# Designing a minibinder against a bacterial CinA C-terminal domain protein

The target, a bacterial CinA C-terminal domain-containing protein: MQDLTKYIHKALIKSAKTIATAESCTAGLVSNLLTQLSGSSKYFILGIVAYSNKSKQNILSIPAQLIAKKGAVSAEVARKMAQGTRKLAKSDLGIGITGIAGPTGAILNKPVGTVFIAISDKNNTICKRFIFQGNRASIRKQSALKALQLLKLVL

The starting binder, 82 residues long: EQTYKDQEAEIEEKDGKLYAKVEPANPDYEYDLTIPLSADQPVTLPVGAKVKADVVIDGMTVTLTLKDDGKEYTWTVNLFKN

A model of the two together, with the target as the first chain:
């Protein structure tokens, strides 16, 4: 954990890249990790905790029809979250995270632990789907860690 | 590593450079991509052409294969690195 956050901190400063987050199930854990070190304001612009469908629509400009058709826990919504927070922040990168931390909320083909994590820049957006094991607290922690691991791959 | 066969790509031009815009054919698929096409590999497809593409995503590395009437053109790029 500490080595990962330190690597990301150094890499973002060296590249002069900025980043923003939009989090649902992780509820600010990614933003918390990204801001652990002094000087993080050089790259961390804003974090949005979009914990309801209404907030995803109103703040991140995600179409209500998309949420109704695909659900808030979907690759499409995760991608739009990453893109939306990046546009709001005018940052180089955006991270979007939505998932089912449990213990309830499973739906067909999306069991508890299903989490979509997206990373976006001005041209491209990639989203990864994971199914994490464990209780609610563990799933949230694994999701935030995985988001940082994916971010490392692009820095 | 994720492989997405027979996706649809559209050839675009911006500032004199060619790109392949690839959107997911299935809404649960995990990408929204605009991939620069190297001028070193001659692509005879016109701007606006729609062609089938295979997309392989491994981490943040994408291998794009455009398929046009028996011809294949392949690029591998690391997204997001500058």
């Amino acid at each position: 954990m500490q080595d990962l956050t330190k690597y990301i901190h150094k890499a973002l400063i060296k590249s002069a890249k900025t980043i923003a987050t939009a989090e649902s199930c992780t509820a600010g854990l990614v933003s918390n990790l990204l801001t652990q070190l002094s000087g993080s304001s050089k790259y961390f612009i804003l974090g949005i905790v979009a914990y309801s469908n209404k907030s995803k629509q109103n703040i991140l400009s995600i179409p209500a029809q998309l949420i109704a058709k695909k659900g808030a826990v979907s690759a499409e919504v995760a991608r739009k979250m990453a893109q939306g927070t990046r546009k709001l922040a005018k940052s180089d990168l955006g991270i979007g995270i939505t998932g089912i931390a449990g213990p309830t909320g499973a739906i067909l083909n999306k069991p508890v632990g299903t989490v979509f994590i997206a990373i976006s820049d001005k041209n491209n957006t990639i989203c990864k789907r994971f199914i994490f094991q464990g209780n609610r607290a563990s799933i949230r922690k694994q999701s935030a860690l995985k988001a940082l691991q994916l971010l490392k791959l692009v820095l | 590593e994720q492989t997405y066969k027979d996706q649809e790509a559209e050839i675009e031009e911006k500032d004199g450079k060619l790109y392949a815009k690839v959107e997911p054919a299935n809404p649960d698929y995990e990408y929204d991509l605009t991939i620069p096409l190297s001028a070193d590999q001659p692509v005879t497809l016109p701007v606006g052409a729609k062609v089938k593409a295979d997309v392989v995503i491994d981490g943040m590395t994408v291998t794009l294969t455009l398929k046009d009437d028996g011809k294949e053109y392949t690029w591998t790029v690391n997204l997001f690195k500058n």

The site centres on the target strand running from T125 to R129. The binder's fourth strand lies alongside it, with binder E30 and D32 making backbone hydrogen bonds to target C127 and T125. Nearby, binder loop residues M60, L79, F80 and K81 cover a patch that includes target I119, N124, I126 and V154.

All structures here are computed, and the effect of each swap is judged from a predicted interface rather than measured. Each step starts from the best design so far, called the parent.

1. The swaps are Y31->I and K81->W. Binder Y31 only grazes target R79, T125 and I126, while K81 rests against target V154 and L155. The pair is predicted to be very harmful. The variant cannot be placed reliably on the target, and neither swap can be blamed alone.

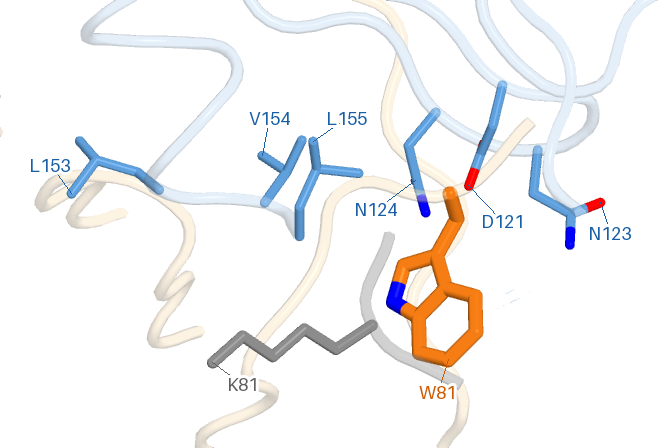
K81->W, overlaid on the parent's pose near target V154 and L155, with the old side chain gray, the new one orange and target residues blue. Throughout, dashed lines are the polar contacts of just the one model drawn; the description keeps to bonds found in a majority of the models.

2. Next come L33->F and K81->S. Binder L33, on the pairing strand, touches target N124, and K81 meets target V154 and L155. This variant comes out behind in the prediction. Its placement is too uncertain to show why, and the starting design remains the parent.

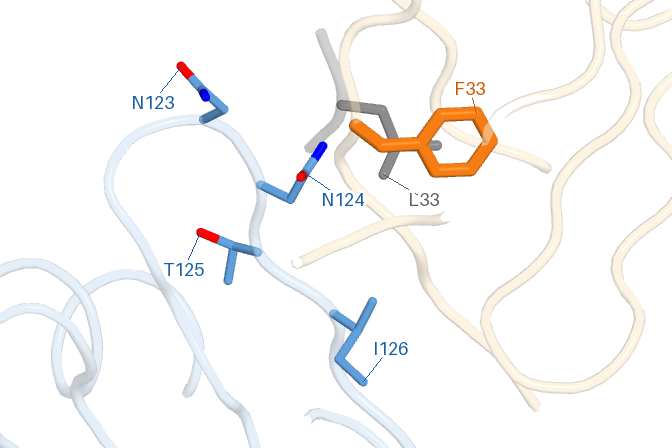
L33->F beside target N123, N124, T125 and I126.

3. L79->I changes a binder loop residue lying against target N124 and I126. The swap is predicted to be helpful and is carried forward. I79 keeps only the N124 contact, and binder K81 leaves target V154. Elsewhere, binder D28 gains a backbone pairing with target R129, binder Y29 hydrogen-bonds to target K128, and binder Y31 settles against target I126. Branching closer to the backbone may let the whole strand seat better.

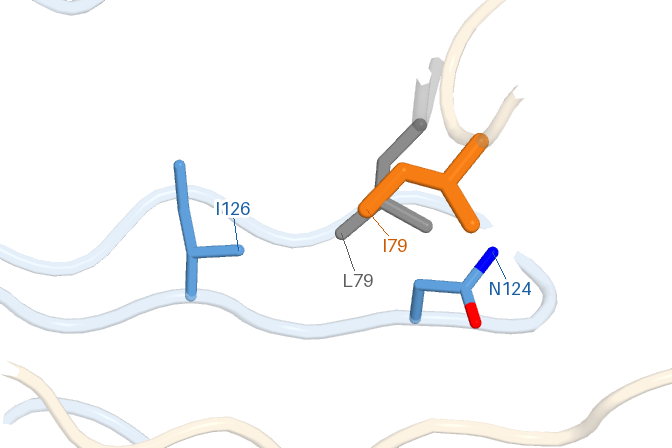
L79->I with target N124 and I126.

4. F80->Y adds a hydroxyl to a binder ring surrounded by target L93, I119, S120, D121, N124, I126 and V154; F80 also makes a backbone hydrogen bond to target K17. The variant falls far behind in the prediction, with no dependable placement. Probably this largely nonpolar pocket lacks the room or a hydrogen-bond partner for the hydroxyl.

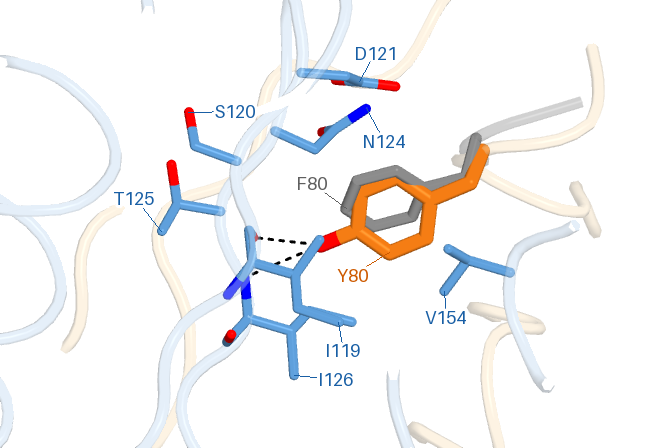
F80->Y among target residues including I119, D121, I126 and V154.

5. D28->W puts a large aromatic group on the binder loop residue whose backbone pairs with target R129. It is predicted to be strongly harmful. No trustworthy contacts emerge, but tryptophan's bulk may disturb the loop that leads into the pairing strand.

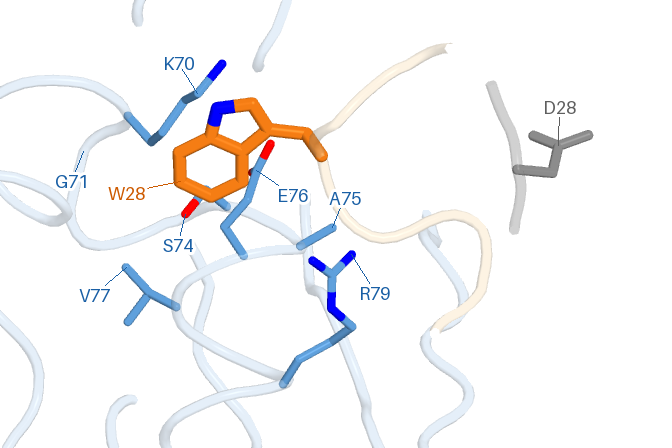
D28->W, overlaid on the parent's pose near target K70, A75, E76 and R79.

6. L33->M gives the binder a longer, unbranched side chain where leucine touches target N124. It comes out far behind in the prediction. M33 only brushes target N123 and N124, and binder F80 loses touch with target L93. Leucine's shape may help hold both the strand and the F80 loop in position.

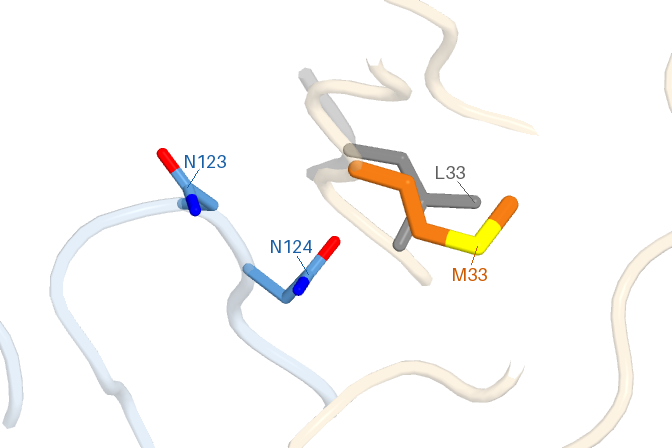
L33->M next to target N123 and N124.

7. P27->D replaces a binder loop proline that scarcely reaches target R129. The variant comes out ahead in the prediction and becomes the parent. D27 makes equally faint contact, so the contacts do not explain the gain. A freer backbone or longer-range attraction to the arginine could contribute.

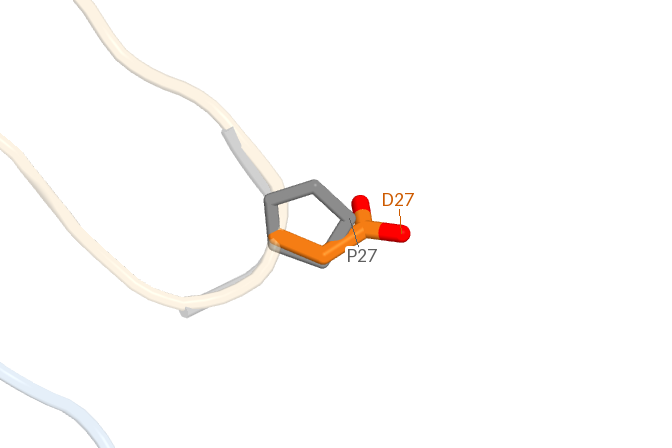
P27->D, with no target residue near enough to draw.

8. L33->F now appears alone, again replacing the binder leucine against target N124. It is predicted to be harmful. F33 still touches N124, so no lost contact accounts for this. Together with the methionine result, it suggests that the position depends on shape as well as hydrophobicity.

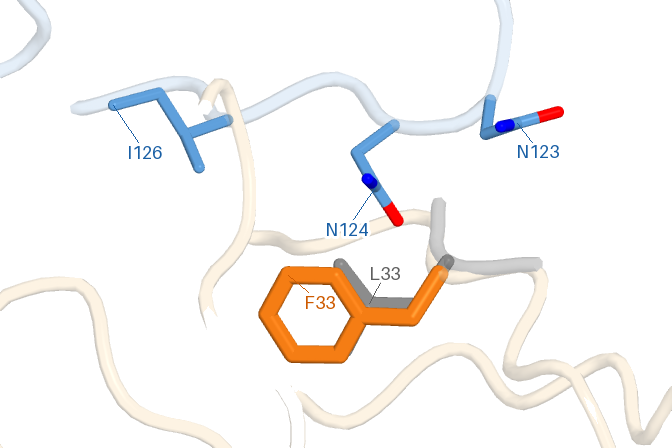
L33->F with target N123, N124 and I126.

9. Y29->A removes a binder side chain that lies against target K128 and hydrogen-bonds to it. The swap is predicted to be very harmful. The binder's position becomes uncertain, plausibly because tyrosine helps fasten this end of the interface.

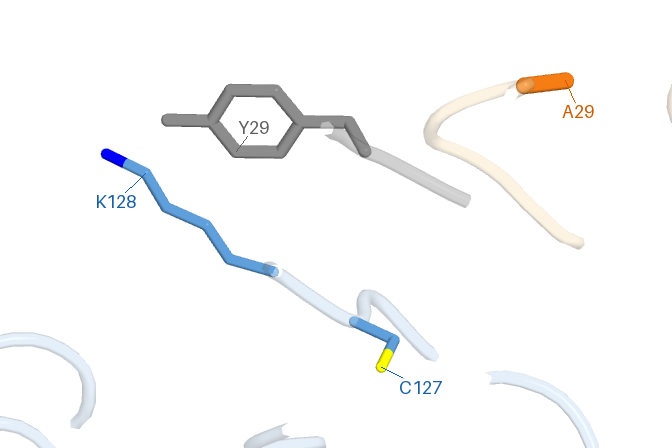
Y29->A, overlaid on the parent's pose beside target C127 and K128.

10. Y29->H puts a smaller, more polar ring in place of the same contact with target K128. This variant lands far behind in the prediction. H29 leaves K128 and makes a backbone hydrogen bond to target R79. Binder M60 and I79 gain contacts, but binder D28 loses its pairing with target R129. The binder seems to shift, suggesting that histidine cannot supply tyrosine's reach.

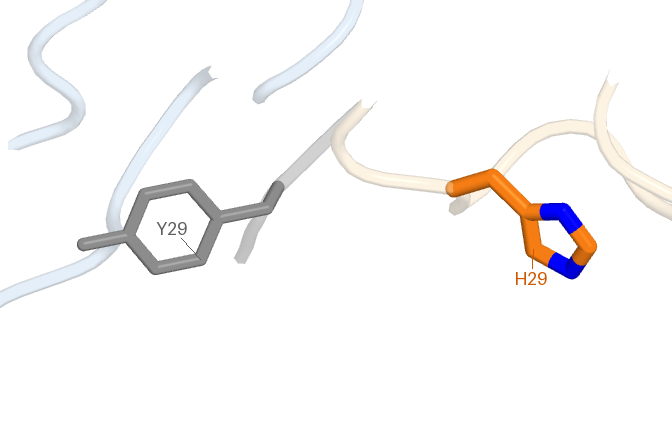
Y29->H, with the parent overlaid on the new pose and no target residue close enough to draw.

11. E23->Q and E30->Y remove two negative charges from the binder. E23 grazes target R79. E30 pairs with the backbone of target C127, touches target A75 and forms a salt bridge with R79, while sitting near the like charge of target E76. The pair is predicted to be helpful, and both swaps are kept. Q23 remains peripheral. Y30 preserves the pairing and lies against target A75, F116 and C127, and binder Y31 gains a backbone hydrogen bond to R79. Less repulsion or added packing may outweigh the lost salt bridge, though neither swap is tested alone.

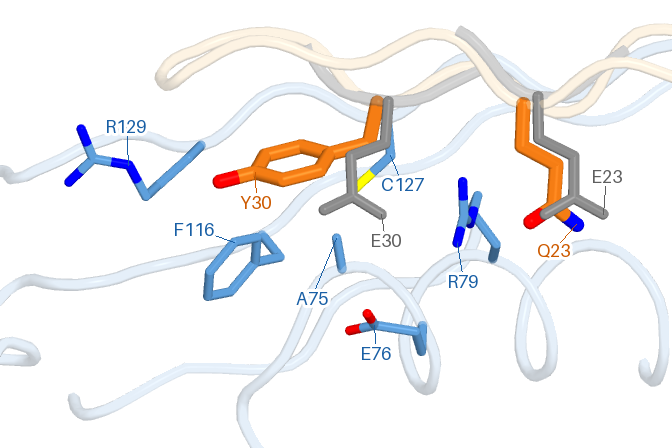
E30->Y and E23->Q with target residues including A75, E76, R79 and F116.

12. F80->E puts a carboxylate in place of the binder ring enclosed by target L93, I119, I126, V154 and their neighbours. It comes out far behind in the prediction. E80 merely skims target L153 and V154. The likely costs are lost packing and the difficulty of burying a charge among nonpolar groups.

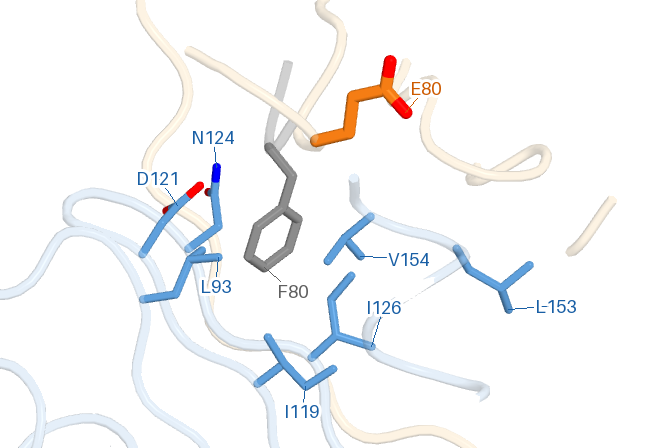
F80->E with target residues including L93, I119, I126 and V154.

13. I79->S makes the binder residue against target N124 small and polar. The swap is predicted to be strongly harmful. S79 hardly reaches N124, although binder Y29 gains contact with target I126 and binder F80 a backbone hydrogen bond to target D121. Nonpolar bulk at position 79 probably supports the loop beside the pocket.

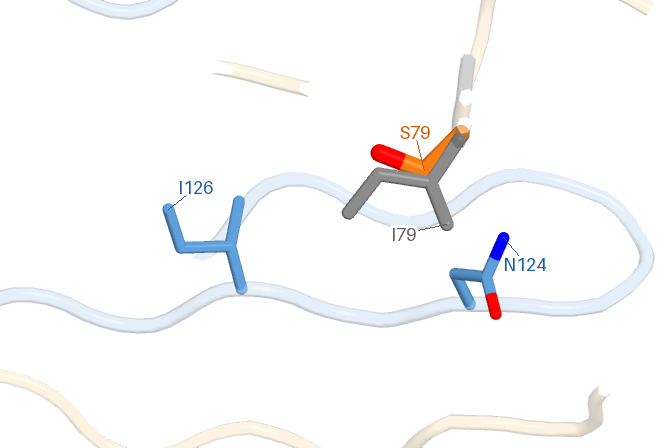
I79->S beside target N124 and I126.

14. D58->K reverses a charge on the binder's fifth strand, where aspartate has no consistent target contact. It is predicted to be harmless, but brings no gain and is not kept. K58 also makes no lasting contact, which likely explains the indifference.

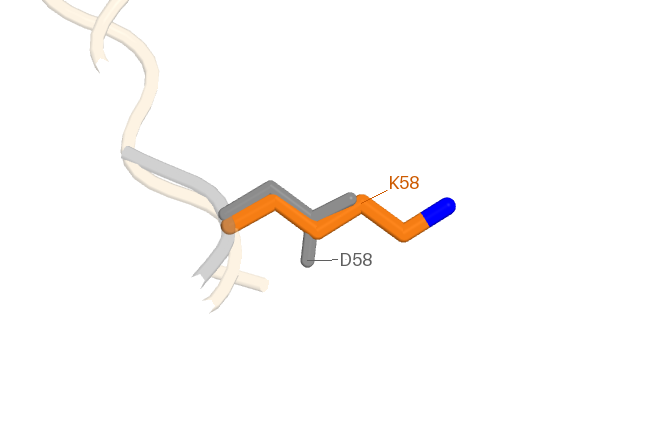
D58->K, with no target residue within drawing range.

15. The swaps are D28->T and Y30->Q. Binder D28 has both a backbone pairing and a salt bridge with target R129, while binder Y30 covers target A75, F116 and C127. The variant comes out about level in the prediction, so the parent stays. Both backbone pairings survive. T28 touches target K128, Q30 keeps A75 and hydrogen-bonds to target E76 and R79, and binder D32 gains a salt bridge with R79 as binder Y31 loses its bond there. New polar contacts may offset the losses, or one swap may mask the other.

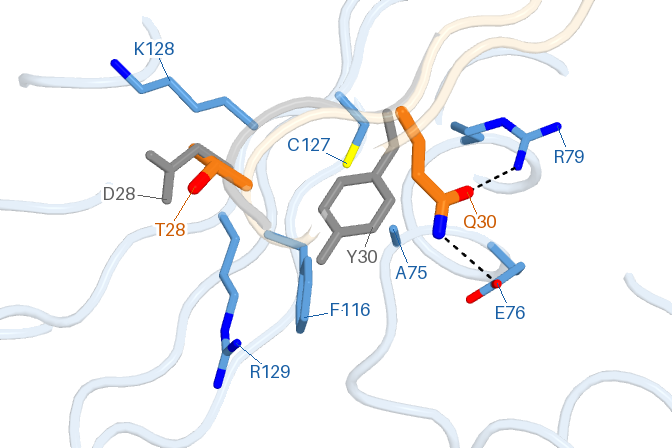
Y30->Q and D28->T with target residues including E76, R79, K128 and R129.

16. T34->V exchanges a hydroxyl for a methyl group. Binder T34 touches target N123, bonds to its backbone through both main chain and side chain, and makes a backbone hydrogen bond to target N124. The swap is predicted to be harmless, and the parent is unchanged. V34 loses both bonds to N123 but retains the packing and the N124 bond. Target R79 trades its bond with binder Y31 for contacts with binder Y30 and D32, which may compensate.

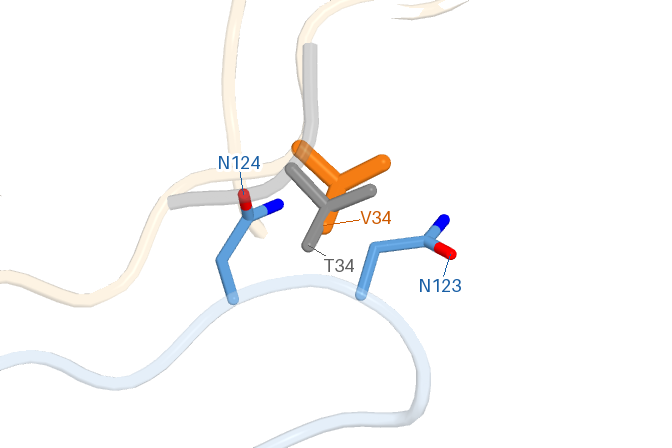
T34->V beside target N123 and N124.

The best design is the one from step 11. It carries E23->Q, P27->D, E30->Y and L79->I, and comes out far ahead of the start in the prediction, with a confidently modelled interface.

Its sequence: EQTYKDQEAEIEEKDGKLYAKVQPANDDYYYDLTIPLSADQPVTLPVGAKVKADVVIDGMTVTLTLKDDGKEYTWTVNIFKN

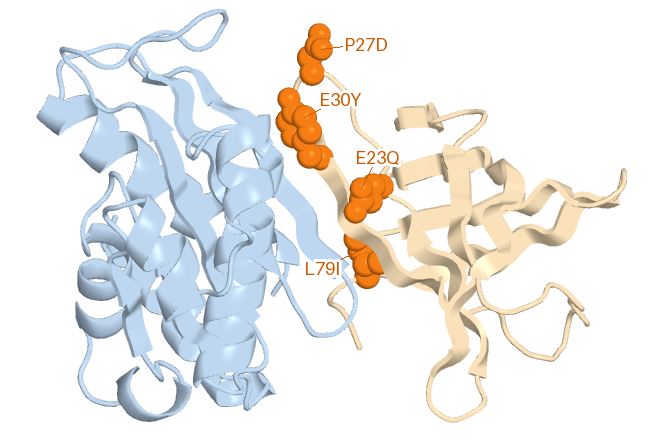
The final complex, with the target pale blue, the binder pale orange and side chains that differ from the start as orange spheres.

The predictions favor a binder that pairs its backbone along the target's exposed strand and fills the neighbouring pocket. Binder positions 28, 30, 32 and 34 pair with target R129, C127, T125 and N123. Some side chains along this run can vary: valine serves at 34, as do threonine at 28 and glutamine at 30 together. The leading designs have aspartate at 27 and an uncharged residue at 30, near target E76, though the latter's benefit is never isolated.

Other binder positions are more demanding. The predictions favor phenylalanine at 80 for the pocket lined by target L93, I119, I126 and V154, isoleucine at 79 and leucine at 33 against target N124, and tyrosine at 29 against target K128. They argue against a hydroxyl or negative charge at 80, serine at 79, methionine or phenylalanine at 33, alanine or histidine at 29, and tryptophan at 28.